A nanobody against a transferrin-binding protein B barrel domain

The target was a gammaproteobacterial protein containing a beta barrel domain of the kind found in the lobes of transferrin-binding protein B. The binder was a 118-residue nanobody, numbered here sequentially along its chain.

Target sequence: MKIAQLSWISAAMLGLSSLAHAGFDGAISKEEHRQVGESQVWVPFIHSKGKAGIGSTGGKRVDFDGLTVFASQNGEVYTSGSDHNNSKYVFSQVAGQDIWFGEWSSGSSNGQANDRAVYYVGDDTGTTVPTSGSATYTVAGINNGATLAGQFTADFAAQKLNGSLSNSNLAIHLYNNNINAATAEFSGTAVANGLKIGQSQGHFFGADAAFLAGFAKFAGDSTLDTAFGGSKN

Starting nanobody: EVQLVESGGGLVQPGGSLRLSCTASGMTVSNKPMGWYRQAPGNQRELAATILSNDKTYYADSVKGRFTISRDKNTVYLQMNSLKPEDTAVYYCHLYDLNLDRDFGEYWGQGTQVTVSS

Predicted structure:
Amino acid sequence: MKIAQLSWISAAMLGLSSLAHAGFDGAISKEEHRQVGESQVWVPFIHSKGKAGIGSTGGKRVDFDGLTVFASQNGEVYTSGSDHNNSKYVFSQVAGQDIWFGEWSSGSSNGQANDRAVYYVGDDTGTTVPTSGSATYTVAGINNGATLAGQFTADFAAQKLNGSLSNSNLAIHLYNNNINAATAEFSGTAVANGLKIGQSQGHFFGADAAFLAGFAKFAGDSTLDTAFGGSKN
Amino acid sequence: EVQLVESGGGLVQPGGSLRLSCTASGMTVSNKPMGWYRQAPGNQRELAATILSNDKTYYADSVKGRFTISRDKNTVYLQMNSLKPEDTAVYYCHLYDLNLDRDFGEYWGQGTQVTVSS
Repeated sequence: MKIAQLSWISAAMLGLSSLAHAGFDGAISKEEHRQVGESQVWVPFIHSKGKAGIGSTGGKRVDFDGLTVFASQNGEVYTSGSDHNNSKYVFSQVAGQDIWFGEWSSGSSNGQANDRAVYYVGDDTGTTVPTSGSATYTVAGINNGATLAGQFTADFAAQKLNGSLSNSNLAIHLYNNNINAATAEFSGTAVANGLKIGQSQGHFFGADAAFLAGFAKFAGDSTLDTAFGGSKN
Repeated sequence: EVQLVESGGGLVQPGGSLRLSCTASGMTVSNKPMGWYRQAPGNQRELAATILSNDKTYYADSVKGRFTISRDKNTVYLQMNSLKPEDTAVYYCHLYDLNLDRDFGEYWGQGTQVTVSS
């Protein structure tokens, strides 16, 4: 499932890929149009190489920090777009770290599934995940330009992640996601509004799993796809 | 095919002025980041001035207060006043295309020589 000239490339069921990169980890719900990973473009005052980034599939990636130069901001949420193809990026940074999550869409957003994706990407340098104890995380999410808020609980002894985030229109619950402490990844079941079953995945970042980012995706209704990110309490 | 054509370079005395122009063809650029970079012999290419899609401008410290970047339709200008010998360089127009639906686009002109000497 992970891709491009790349060893961080992924697998069809729910595979792991061996990535020999400079400590960037991320995923995107649909790889047809966009890819996440280490940024490859330098433009003074705008874009830097070697940071968490996004780009067209098969093209070069630009850093999210640089995308904020062109973005409008409402609270913690940045909105940036393309001049020519009506592309829209809505994204947030986790606690000032080089860890980003959000969504991409193209064209009119009227509930059609084929022109949107959710993603996360971060610098995982120095990342470690405990194998004992537990922690809670304050979590924010993005779905169709709207924000969600919630809390996750990581049980590092049992290697499970649970929790929820919601707003007035959408509630997402993660159920018994498996934590892999060696890869710092988590994955499992997500449920939207108590009814739609989907899949969640993500990654811890920082020493002692200080941060996390991920998304939930729903094959039957991608308008429910939600990106999230959070900090340990 | 995107092309950037610079003009307005030349020889000028210290304290003089020049106005560089860069006209783009092959795409609409009125809403895209554009800039002027310069390269003196033996040095790296460095940013002199840039104008962003929202018309916000940025300048290198070495040219602040003396240079002004501006844009009109598909032409970007660099007004250079109070020129110093240290401003002697080849000046390149640059266009950054933030179209993430396809590959990232970055375009350069051929350069125009500016020489400041007494």

The site on the target combined a loop bearing V41, V43, P44, F45 and I46, a helical stretch from L67 to F70, a nonpolar patch around V62 and Y89, and a polar region comprising R34 and S82 to S87. All structures and effects on binding described here were computed, and none was measured in a laboratory. Each trial altered the best design so far and was compared with it.

Trial 1. Once K32Y and P33A in CDR1 and N99D in CDR3 were in the sequence, predicted affinity was higher. Binder Y32 grazed target F70 where the lysine had grazed H84. A33 gave up the proline's packing against I46 and F70, and D99 lost the asparagine's hydrogen bond to N85. The gains lay elsewhere: binder S30 met target D83, N31 met F70, and N54 bonded to the V69 backbone. The benefit may therefore have been indirect. All three changes were carried forward.

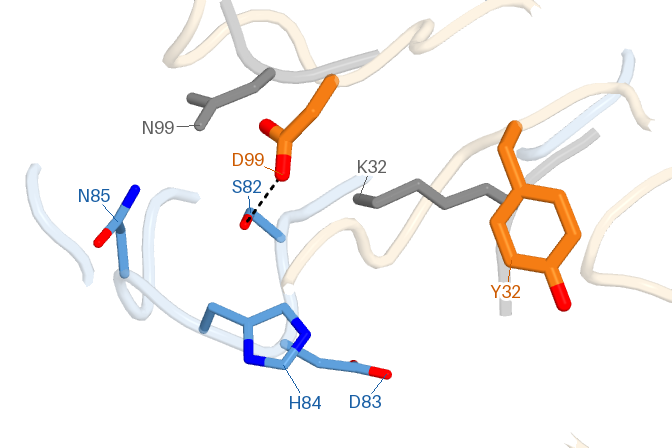
N99D and K32Y near target S82, D83, H84 and N85, with old side chains gray, new ones orange and target residues blue. Dashes in these pictures mark polar contacts in a single prediction; the text counts only contacts that most of the models share.

Trial 2. Following L52K in CDR2 and D103N in CDR3, the target was predicted to be bound far worse, and the binder could not be placed reliably. Binder L52 had rested against target I46 and F70, while D103 had hydrogen-bonded to the K60 backbone. A charge between two nonpolar side chains was a plausible cause, although the changes were not separated. Neither was kept.

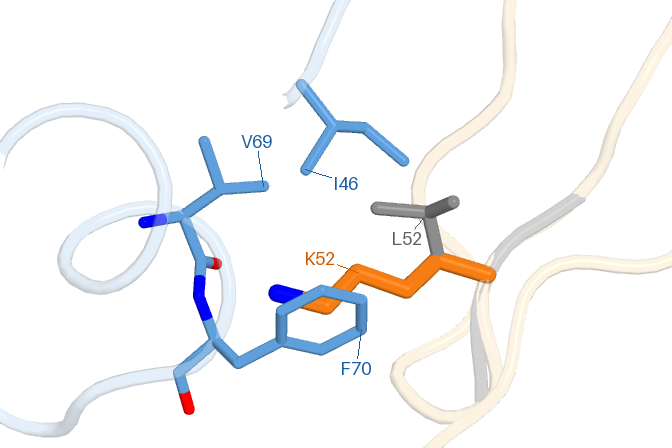
L52K beside target I46, V69 and F70, with the variant laid onto the earlier design's pose.

Trial 3. The D99Y and D103W changes, both in CDR3, hurt predicted binding and were dropped. Binder Y99 lay against target D83 and H84, but W103 found no stable partner in place of the aspartate's bond to the K60 backbone. Binder L100 also left target L67, and D101 lost its bond to S82. Aromatic bulk apparently did not repay the lost contacts.

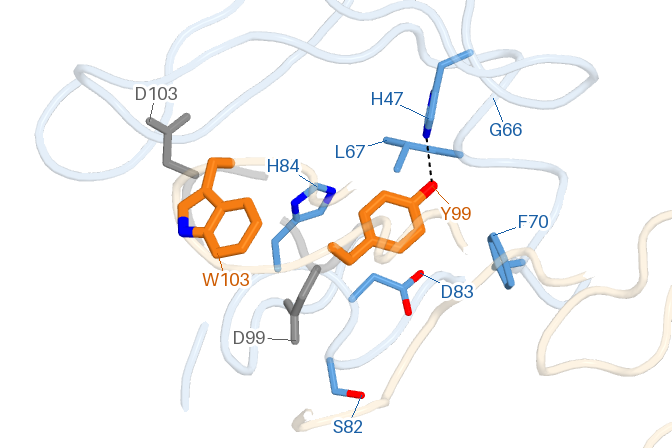
D99Y and D103W, shown with target L67, F70, S82, D83 and H84.

Trial 4. Once Y58H in CDR2 and Y96F in CDR3 were introduced, the modelled interaction weakened. Binder H58 still touched target F45, though with a smaller, more polar ring. F96 kept the tyrosine's contact with V43 but not with P44, and D101 lost its bond to S82. Poorer coverage of the target's nonpolar loop may have contributed. Both changes were discarded.

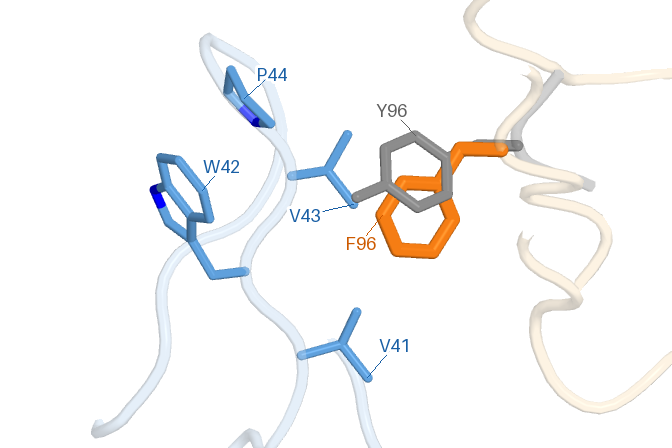
Y96F beside target V41, W42, V43 and P44.

Trial 5. After T28I in CDR1 and K56R in CDR2, the binder was expected to hold the target about as tightly as before. Binder I28 lost the threonine's packing and backbone hydrogen bond with target H84, and R56 leaned on V69 without the lysine's bond to its backbone. New contacts, from binder D99 to H84 and from L100 to V62, may have offset these losses. The best design so far stayed in place.

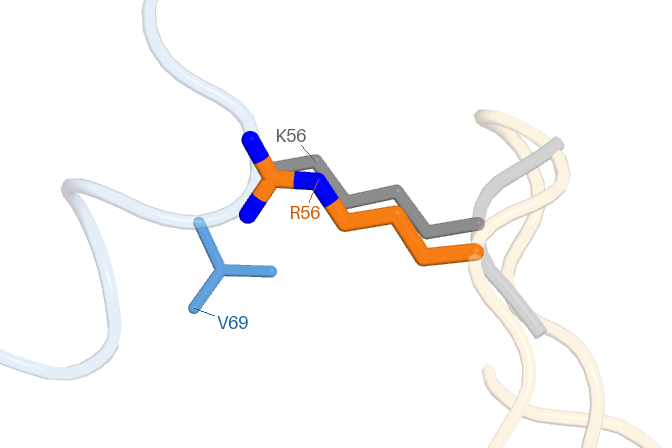
K56R next to target V69.

Trial 6. With S30R and N31P in CDR1, predicted affinity rose. Binder S30 had already bonded to the backbone of target D83; R30 engaged that residue through its own main chain, including a backbone-to-backbone hydrogen bond. P31 kept the contact with F70 and also reached S82, while binder L100 gained V62. Proline may have stiffened the loop in a useful shape, and a positive charge could suit the acidic D83, though no salt bridge appeared. Both changes were carried forward.

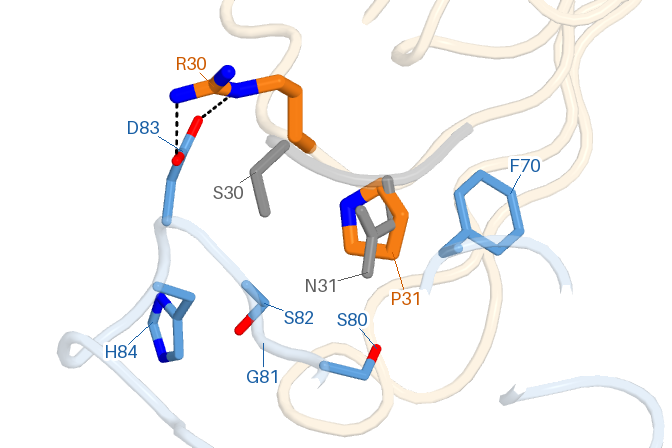
S30R and N31P near target F70, S82, D83 and H84.

Trial 7. Following L52A and Y58S in CDR2 and D99N in CDR3, predicted binding was far worse, and the pose shifted. Binder A52 kept target F70 but lost I46, and S58 no longer held F45. N99 exchanged a hydrogen bond to S82 for a backbone bond to R34, while P31 came away from F70 and S82. Shortening two side chains probably removed support on the nonpolar surface. None of the changes was retained.

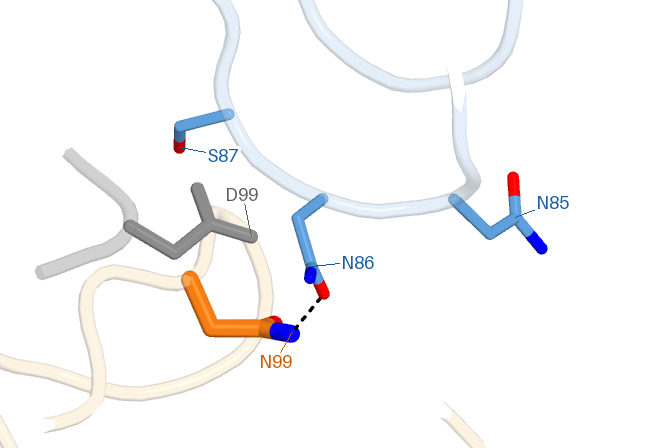
D99N near target N85, N86 and S87, with the old binder laid onto the new pose.

Trial 8. The R30F change in CDR1, together with K56Y in CDR2, greatly hurt computed binding and was set aside. Binder F30 only skimmed target S82 and D83, without the arginine's backbone hydrogen bonds, and P31 lost S82. Y56 brushed V69 where the lysine had bonded to its backbone. Both rings seemed poor substitutes at positions that had made polar contacts.

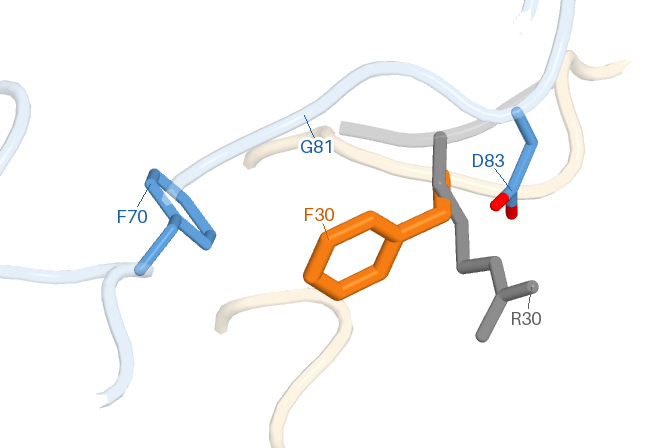
R30F beside target F70, G81 and D83.

Trial 9. Once Y32F in CDR1, Y58L in CDR2 and L100I in CDR3 were introduced, the predicted interaction weakened sharply. Binder F32 still grazed target F70, L58 met F45, and I100 touched V62 and Y89. However, the backbone bond from position 100 to target S56 disappeared, as did the contacts of binder L47 with P44 and D103 with K60. These modest differences did not fully explain so large a decline. The changes were not kept.

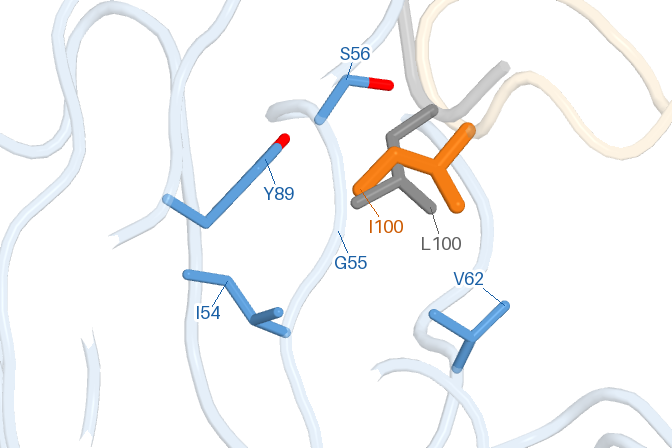
L100I among target I54, S56, V62 and Y89.

Trial 10. After V29M and A33L in CDR1 and Y58I in CDR2, the binder was predicted to hold the target more loosely. Binder L33 gained packing against target V43 and I46, and I58 stayed on F45. Yet M29 largely withdrew from D83, R30 lost a backbone bond to D83, P31 left S82, and K56 released the V69 backbone. Larger side chains may have nudged CDR1 out of position. All three changes were dropped.

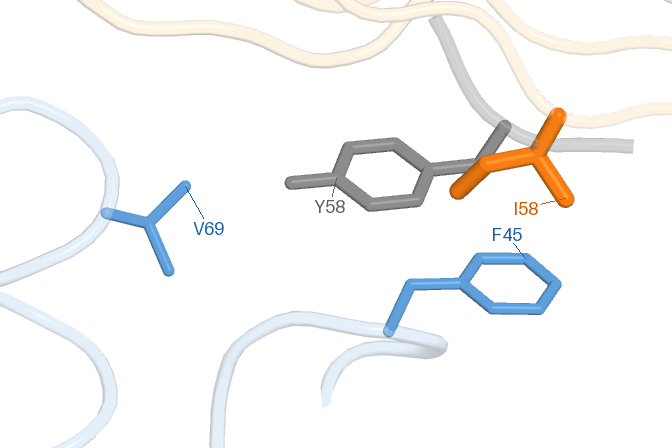
Y58I beside target F45 and V69.

Trial 11. With Y96K and G105A in CDR3, predicted affinity was higher. Binder K96 lay against target V43 as the tyrosine had, presumably through the hydrocarbon part of its side chain. Position 105 made no lasting contact before or after, and D103 lost its bond to the K60 backbone. The contacts did not explain the gain, although alanine might have restrained the loop. Both changes were carried forward.

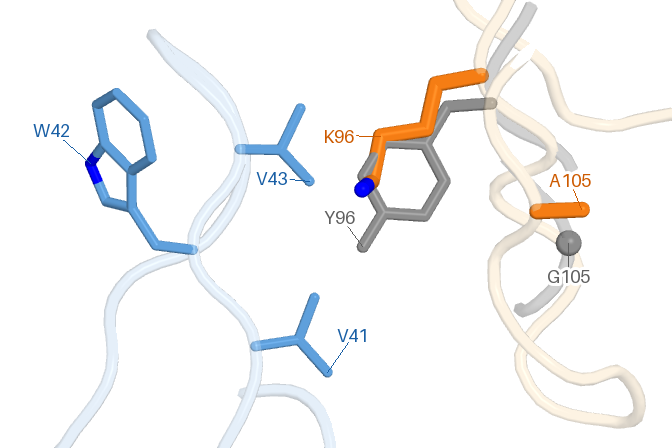
Y96K and G105A near target V41, W42 and V43.

Trial 12. Following R30G in CDR1, N54E in CDR2 and L100W in CDR3, the target was expected to be bound far worse, and no dependable pose emerged. Binder R30 had bonded to target D83, N54 had engaged F70 and the V69 backbone, and L100 had nestled among V62, L67 and Y89. A flexible glycine, a charge beside F70 or an oversized ring could each have been responsible. None was kept.

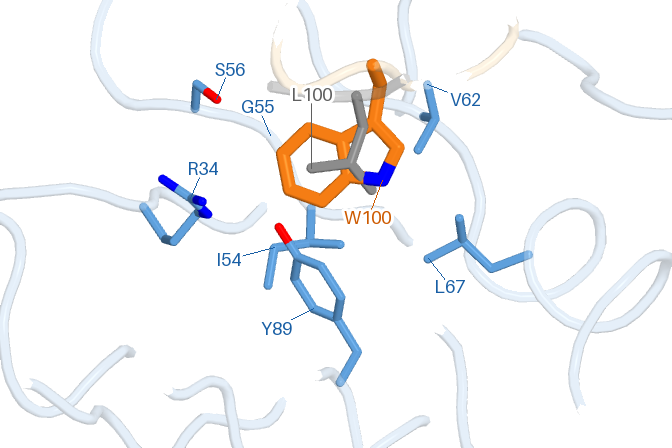
L100W, shown with target R34, S56, V62, L67 and Y89.

Trial 13. The R30N change in CDR1, paired with Y58D in CDR2, severely hurt predicted binding. Binder N30 lost the backbone bond to target D83 and made only glancing contact there and with H84. D58 still touched F45, but a carboxylate was probably a poor partner for that ring. Binder L47 lost F45, and both N54 and K56 lost their bonds to the V69 backbone. The pair was discarded.

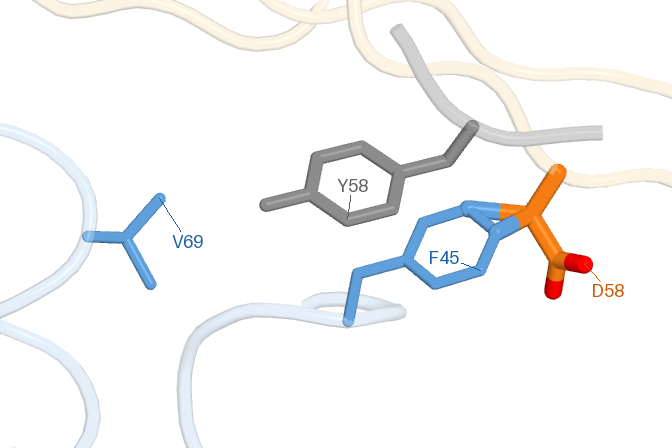
Y58D beside target F45 and V69.

Trial 14. Once L52F in CDR2 and D99Q in CDR3 were introduced, the modelled interaction weakened greatly. Binder F52 retained the leucine's partners, target I46 and F70, although K56 lost its bond to V69. Q99 lacked the aspartate's hydrogen bonds to S82 and the H84 backbone, and binder D101 lost its salt bridge with target R34. Disruption of this polar network was a likely contributor. Neither change was retained.

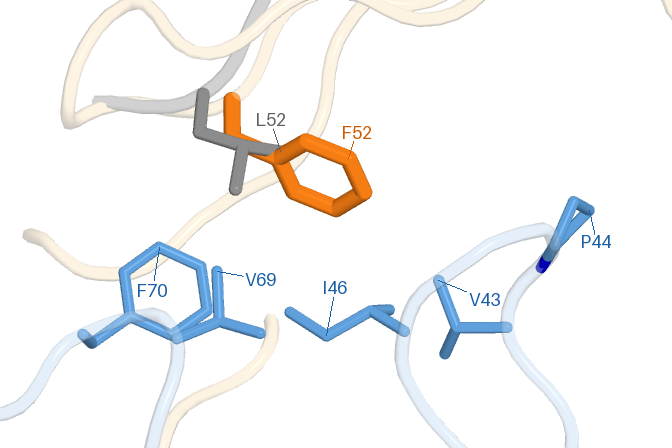
L52F among target V43, P44, I46, V69 and F70.

Trial 15. After Y58K in CDR2 and L100I in CDR3, the binder was predicted to hold the target far more loosely. Binder K58 remained against target F45. I100 kept V62 and Y89 and gained a backbone bond to S56, but lost L67, while D101 came away from H84. As in trial 9, isoleucine's different branching may have fitted poorly, but both trials also removed Y58, so the effects could not be separated. The changes were dropped.

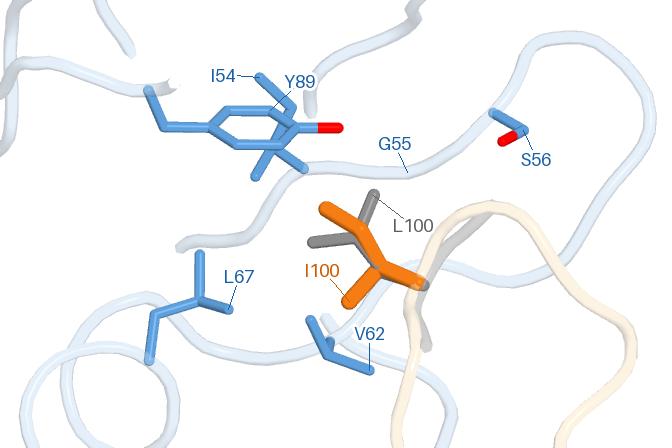
L100I among target S56, V62, L67 and Y89.

The best design overall came from trial 11 and carried S30R, N31P, K32Y, P33A, Y96K, N99D and G105A. Its predicted binding was far better than that of the starting nanobody, with moderate confidence in the modelled interface.

Final nanobody: EVQLVESGGGLVQPGGSLRLSCTASGMTVRPYAMGWYRQAPGNQRELAATILSNDKTYYADSVKGRFTISRDKNTVYLQMNSLKPEDTAVYYCHLKDLDLDRDFAEYWGQGTQVTVSS

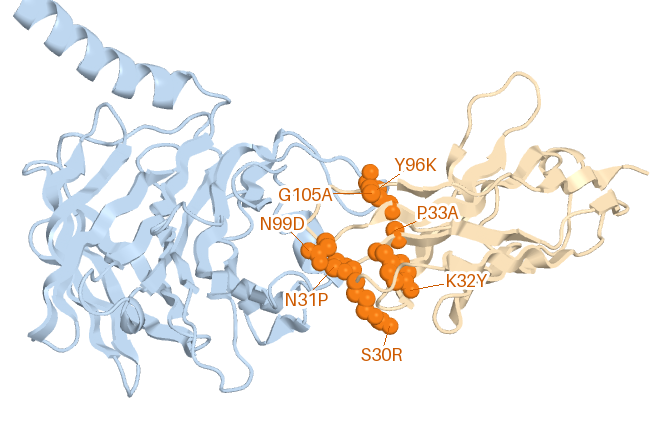
The final complex, with the target pale blue, the binder pale orange and side chains that differ from the start as orange spheres.

The predictions favored a binder that covered the target's nonpolar surfaces with side chains of suitable size. These were leucine at 52 against I46 and F70, leucine at 100 among V62, L67 and Y89, and tyrosine at 58 with L47 against F45. Binder P31 and L98 also covered F70, K96 and L98 met V43, and F104 lay against V41, K60 and V62.

Around these surfaces, the predictions favored polar partners: arginine at 30 bonding through its backbone to target D83, and N54 and K56 bonding to the V69 backbone. Aspartate at 99 engaged S82 and H84, while aspartate at 101 paired with R34 and bonded to S82 and S87.

They argued against charges at 52 or 58, against shrinking, enlarging or rebranching the leucines at 52 and 100, and against aromatic rings in place of R30, K56 or D99. Every variant that replaced Y58 fared worse, even when contact with F45 survived. Because changes always came in groups, each of these preferences remained an inference.